# Side-chain replacements in a minibinder against RsfS

The binder covered a surface of ribosomal silencing factor RsfS (Terrabacteria group) comprising an exposed loop, strands bearing charged and hydrophobic side chains, and an aromatic helical patch. Nothing was measured experimentally; all structures and binding effects were computed.

Target sequence: MCTYTEPDWEDVIEPANLARKIAAIASDALATEILVLDIHELSTIADYFVIGSTGNPRHLRAVTEKIGRELREDGIHPLRVEGQPETGWIVLDYGSIIVHMFTEEQRAFYRLEELWSGAQRLLLIQ

Starting binder, 64 residues: VSERLRRKFRRTLRALREHEAATIDRVPRDQPPGDVEAEIAEVQHLIGALRRRAIRRFLEEAAQ

Backbone model:
């Protein structure tokens, strides 16, 4: 629900707010250990990463499909989707924001967030 | 291309290379050789995708 139009509308267009929205959608789909990292100053890969964990490949598919569907309702489309649920890793590339959804086992194996140990953590949802 | 952008790009590529090596070192070797090779290929694929994106984004910013 929008409360005000002047101060809040500028926050709505920021990529950081979109990354937080993606994290909320993943949380609603029961993903866990959801982390939003600001990597703009550390890396040329993207400005933000959203990283989350799921219990199995079917859950991974469901979370990533929900993210895609809800963002599409807002007119937001990925540039690329990579990976397969069966491998335990899916990437949704939204330009300045990259979403990495893993199964728990693959999340622990890759330790992707360690690449940016100095990054500001904007959000952590357990 | 600014020197700050070049340093950030080199740092990104180095971090990806080091992370790839560390991840490959964690692949269990107590399984069939074909499964070991497949897991290594998956690591290379994931890190390769991040490397390609870093390169693409660097080239786009350098072209401004």
């Amino acid at each position: 629900m929008c409360t005000y139009t002047e101060p809040d509308w500028e926050d709505v267009i920021e990529p950081a707010n979109l990354a937080r929205k993606i994290a909320a959608i993943a949380s609603d789909a029961l993903a866990t250990e959801i982390l939003v990292l600001d990597i703009h100053e550390l890396s040329t890969i993207a400005d933000y990463f959203v990283i989350g964990s799921t219990g199995n490949p079917r859950h991974l598919r469901a979370v990533t499909e929900k993210i895609g569907r809800e963002l599409r309702e807002d007119g937001i489309h990925p540039l690329r989707v990579e990976g397969q649920p069966e491998t335990g890793w899916i990437v949704l590339d939204y330009g300045s924001i990259i979403v990495h959804m893993f199964t728990e086992e693959q999340r622990a194996f890759y330790r992707l967030e360690e690449l940016w140990s100095g990054a500001q953590r904007l959000l952590l949802i357990q | 291309v600014s020197e700050r952008l070049r340093r950030k790009f080199r740092r990104t590529l180095r971090a990806l290379r080091e992370h790839e090596a560390a991840t490959i070192d964690r692949v269990p070797r107590d399984q069939p050789p074909g499964d070991v090779e497949a897991e290594i290929a998956e690591v290379q694929h994931l890190i390769g995708a991040l490397r390609r994106r870093a390169i693409r984004r660097f080239l786009e910013e350098a072209a401004q």

Two binder helices formed most of the interface. Each variant was made from the running best and compared with it.

## The hydrophobic centre and aromatic patch

The R53M/A54G variant was predicted to show far weaker binding than the starting design. In the binder's second helix, Arg53 had formed a salt bridge with target Asp93, and Ala54 had rested against target Ile45. The variant could not be placed reliably. Lost charge pairing or glycine's destabilization of the helix may have contributed.

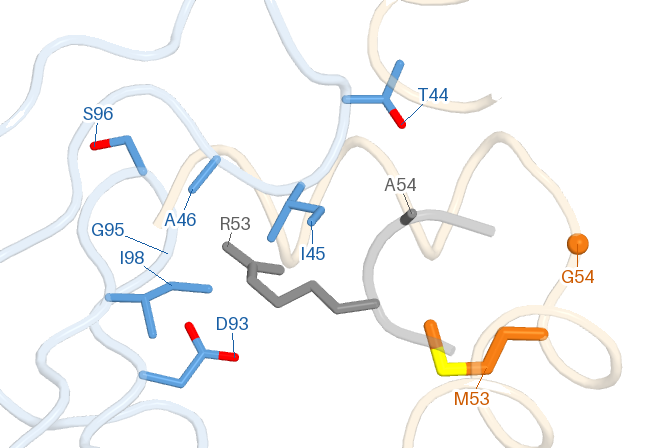
R53M and A54G overlaid on the earlier pose near target Ile45 and Asp93, with old side chains gray, new ones orange and target residues blue. Here and below, any dashes link polar atoms that lie close in one sampled model; the discussion ignores those that don't recur across predictions.

The L16W/V43Y variant's predicted engagement with the target faded sharply. In the first helix, binder Trp16 kept leucine's contacts with target Ile45 and Leu115 and added Leu112 and Trp116. In the second, binder Tyr43 exchanged target Phe109 for Trp89. Other binder residues lost packing, suggesting that the larger rings disturbed the fit.

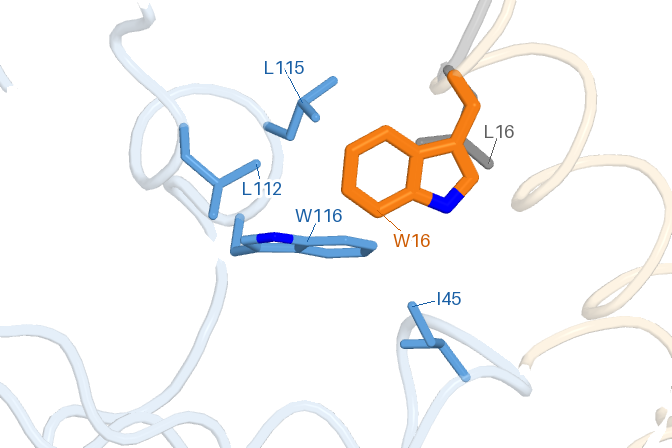
L16W beside target Ile45, Leu112, Leu115 and Trp116.

Introduced into the running best, L16M and L50K greatly loosened modelled binding. Both binder leucines had touched target Ile45, and no reliable arrangement emerged without them. Burying lysine's charge could have been costly, although its effect was not isolated.

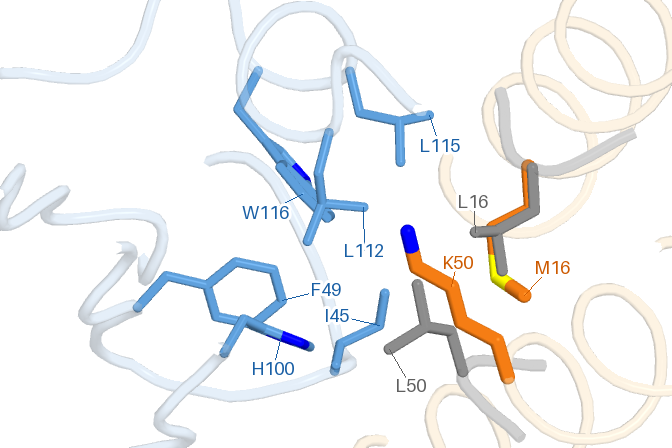
L16M and L50K overlaid on the earlier pose near target Ile45, His100 and Leu115.

As a result of E42N and V43P, much predicted affinity was lost. Binder Glu42 had grazed target Thr87 and Tyr110, while binder Val43 had lain against target Phe109 and Tyr110. Neither new residue held a contact, and proline may have distorted the second helix.

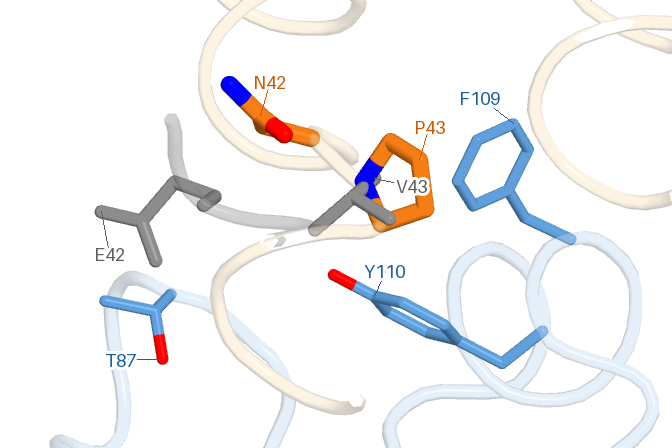
E42N and V43P near target Thr87, Phe109 and Tyr110.

## The second helix and the target's aspartates

In a word, the predicted effect of R56D with R57N was neutral. Binder Asp56 turned a like-charge encounter with target Arg80 into a salt bridge. Binder Asn57 traded arginine's salt bridge to target Asp47 for hydrogen bonds to the target backbone at Thr44 and Ile45. Gains and losses may have cancelled, and neither replacement was kept.

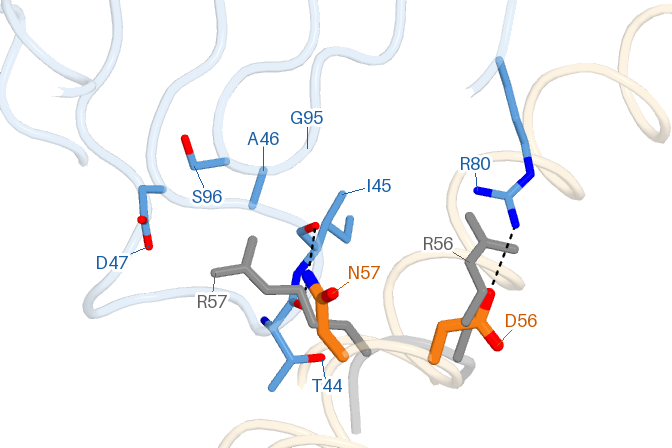
R56D and R57N near target Thr44, Ile45, Asp47 and Arg80.

The V27I/A54V variant was expected to bind about as strongly as the running best. Binder Ile27, in the connecting loop, still met target Phe109, and binder Val54 still met target Ile45. The added bulk found no new partners, and the starting design remained in place.

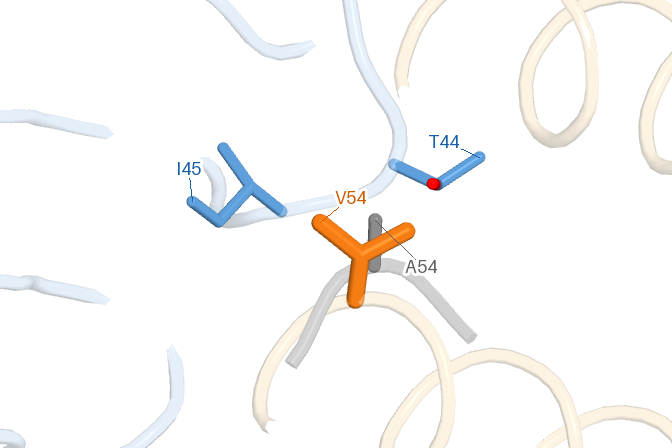
A54V beside target Thr44 and Ile45.

The R53K variant was predicted to show stronger binding and became the running best. Lysine kept the salt bridge to target Asp93 and the hydrogen bond to the Gly95 backbone, but lost that to Ile45. Binder Ile47, Ala49 and Leu50 gained contacts with target Trp89, Glu82 and His100, respectively, so the smaller cation may have let the helix settle better.

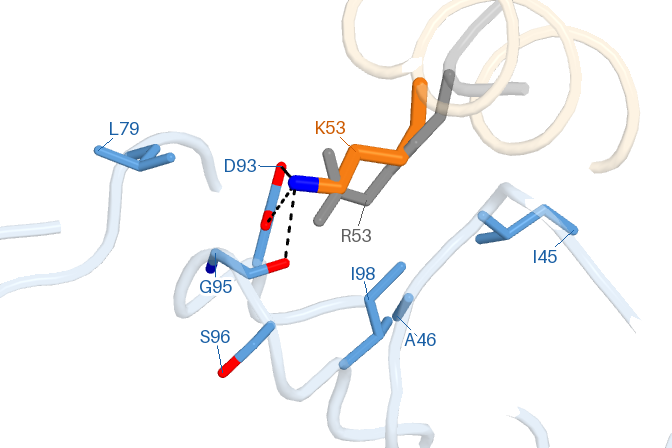
R53K among target Ile45, Asp93, Gly95 and Ile98.

The K53T/R57W variant's modelled engagement fell steeply. Binder Thr53 hydrogen-bonded to target Arg80, and binder Trp57 leaned on target Thr44, but both positions lost their aspartate salt bridges. A new pairing of binder Arg56 with target Asp93 apparently did not compensate.

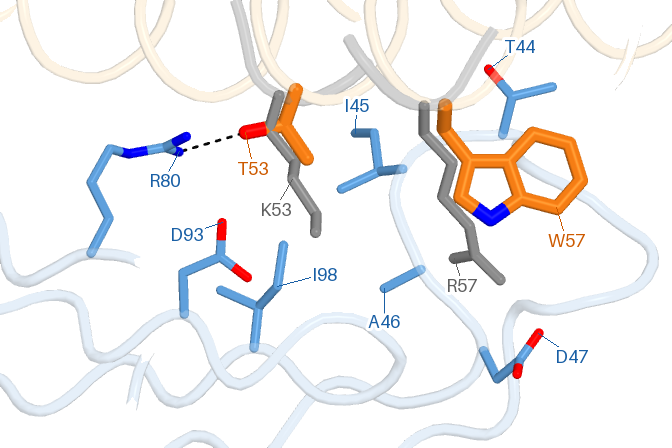
K53T and R57W near target Thr44, Asp47, Arg80 and Asp93.

Built into the running best, R26K and K53A tightened predicted binding, and both were carried forward. At the end of the first helix, binder Lys26 kept the hydrogen bond to the target Phe109 backbone and packed against that residue, without arginine's presumably repulsive approach to target Arg111. Binder Ala53 scarcely reached the target, while binder Arg56 took over the salt bridge to target Asp93.

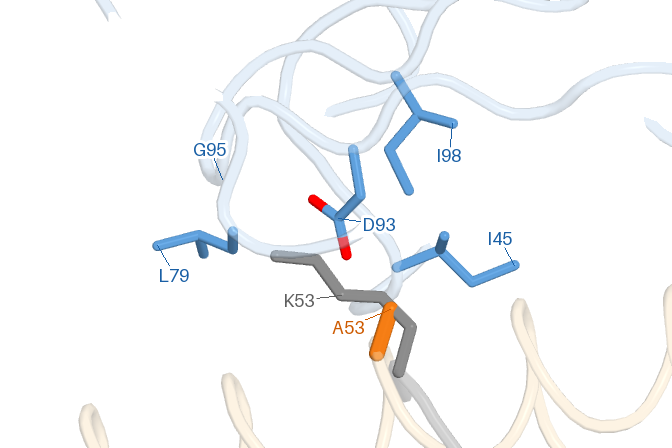
K53A near target Ile45, Asp93 and Ile98.

With L16I and R57E, computed affinity dropped substantially. Binder Ile16 preserved leucine's contact with target Ile45, whereas binder Glu57 lost the salt bridge to target Asp47. Placing an acid near that aspartate was a plausible cause, though β-branched isoleucine also suits helices less well than leucine.

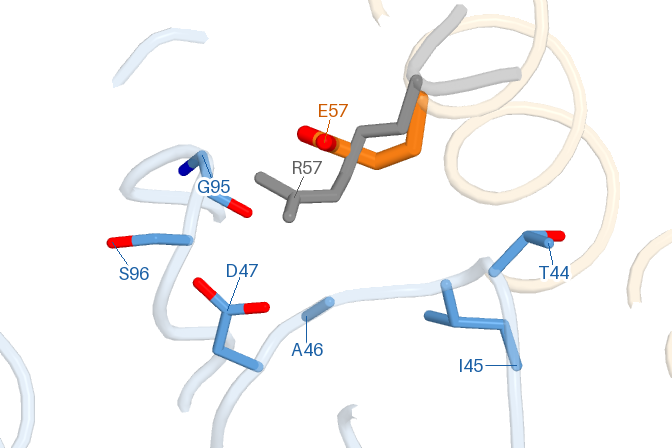
R57E near target Thr44, Ile45 and Asp47.

In brief, the prediction for K26M with A53H was far worse. Binder His53 reached further than alanine, hydrogen-bonding to target Asp93 and the Ile45 backbone, but binder Met26 lost the hydrogen bond to target Phe109. The first helix also shed packing against target Thr44 and Ile45. Either replacement could have been responsible.

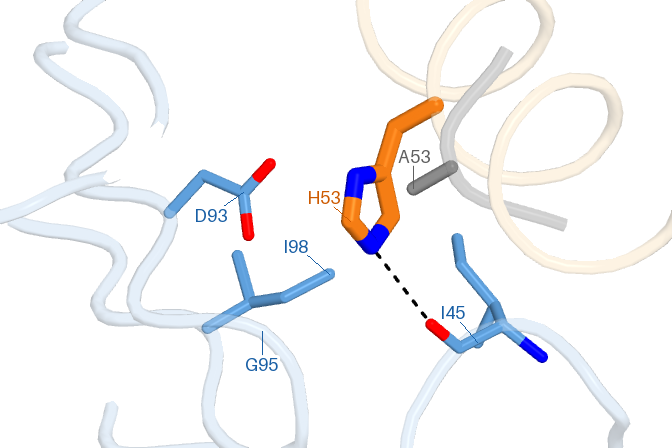
A53H among target Ile45, Asp93 and Ile98.

## The loop edge and the strand face

The K8Q/R11V variant was expected to bind far less strongly. Binder Lys8 had hydrogen-bonded to the target His40 backbone and lain along target residues Leu42 to Thr44. Binder Gln8 bonded only to the backbone of target Glu41, formerly the partner of binder Arg11, and Val11 made no lasting contact. Long basic side chains seemed better suited to this loop.

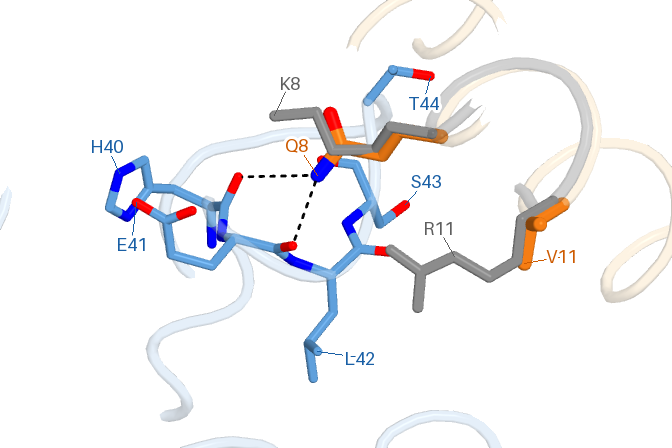
K8Q and R11V along target residues His40 to Thr44.

The A53K variant was predicted to show binding on par with the running best and was not kept. Lysine regained target Asp93 and Gly95, but approached the like charge of target Arg80, and binder Arg56 lost its salt bridge. This parity pointed to R26K as the source of the earlier R26K/K53A gain.

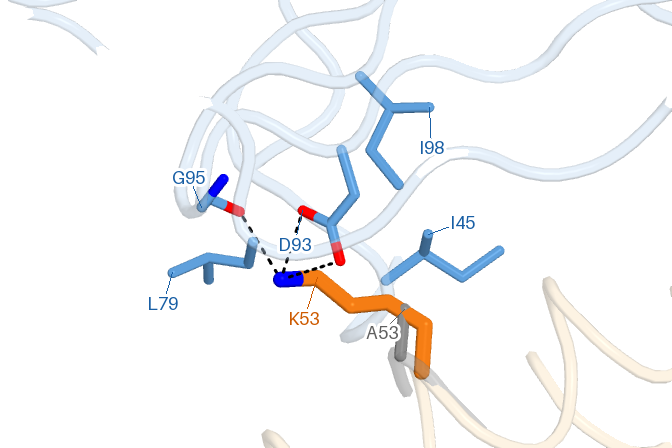
A53K near target Asp93, Gly95 and Ile98.

The L46M/A53K variant's computed engagement intensified, and it became the running best. Binder Met46, in the second helix, kept leucine's contacts with target Glu82 and Trp89 and also reached Gly83. Binder Lys53 again paired with target Asp93. Because A53K alone had been neutral, the flexible methionine probably supplied the gain, alone or together with lysine.

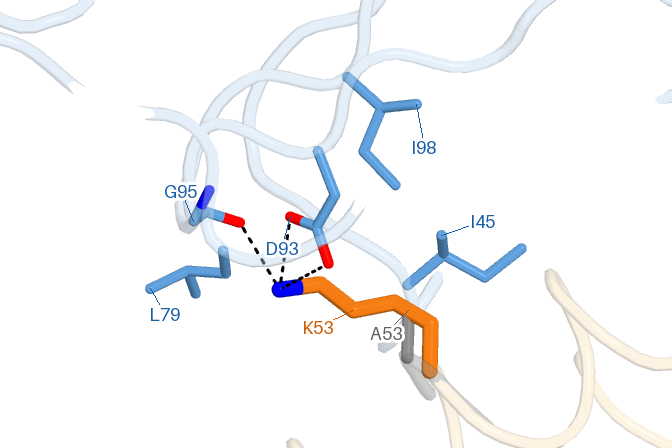
A53K beside target Ile45, Asp93 and Gly95.

Placed in the running best, R4Q roughly preserved predicted binding and was not adopted. Binder Gln4 lost arginine's salt bridge to target Glu41 and found no stable partner, suggesting that this peripheral pair contributed little.

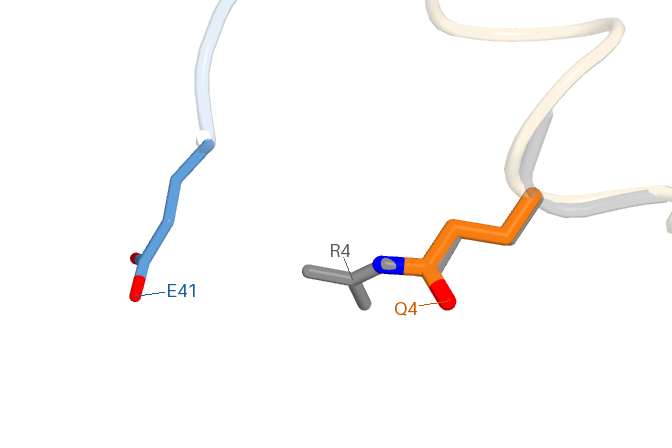
R4Q near target Glu41.

As a result of F9M and K53R, predicted affinity was reduced. Binder Met9 only brushed target Thr44, against which phenylalanine had packed, while binder Arg53 retained lysine's partners. The result agreed with the earlier preference for lysine over arginine, but the two replacements were not separated.

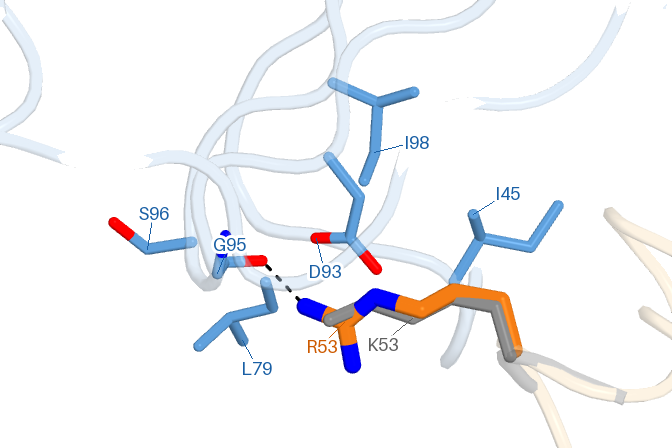
K53R among target Ile45, Asp93, Gly95 and Ile98.

Summed up, the modelled outcome of R4M with R57Y was much worse. The salt bridges to target Glu41 and Asp47 both disappeared, and binder Tyr57 touched only target Thr44. Since R4Q had been tolerated, R57Y was the likelier cause, although it was not tested alone.

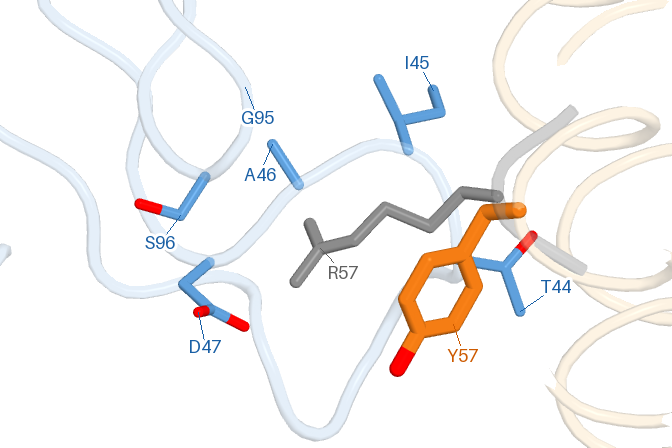
R57Y near target Thr44, Ala46 and Asp47.

## The whole interface

The best design overall was the L46M/A53K variant, which differed from the start by R26K, L46M and R53K. It was predicted to bind far better than the starting design, with a confidently modelled interface.

Final sequence: VSERLRRKFRRTLRALREHEAATIDKVPRDQPPGDVEAEIAEVQHMIGALRRKAIRRFLEEAAQ

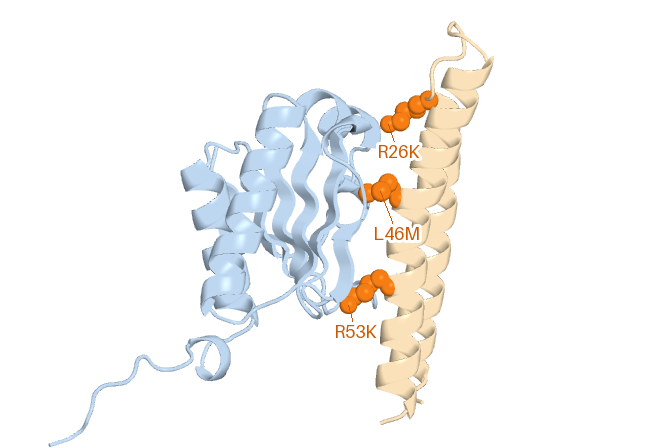
The final complex, with the target pale blue, the binder pale orange and side chains that differ from the start as orange spheres.

The predictions favored a binder that covered target Ile45, Trp89 and Tyr110 with moderately sized hydrophobic side chains, here binder Leu16, Val43, Met46, Ile47 and Leu50. Around these, they favored binder Lys8 along the target's His40 loop, binder Lys26 at the target Phe109 backbone, and binder Arg57 facing target Asp47. At binder position 53, opposite target Asp93, lysine was preferred to arginine, and alanine matched lysine when binder Arg56 supplied the salt bridge. The charge at binder position 4 appeared dispensable.

The evidence on what to avoid came from paired replacements and was therefore less certain. In the binder, the predictions disfavored large rings at positions 16 and 43, a charge at 50, proline or glycine in the second helix, and losing both basic residues at 8 and 11. Aromatic or acidic residues at 57 also fared poorly, whereas asparagine was tolerated there alongside binder Asp56.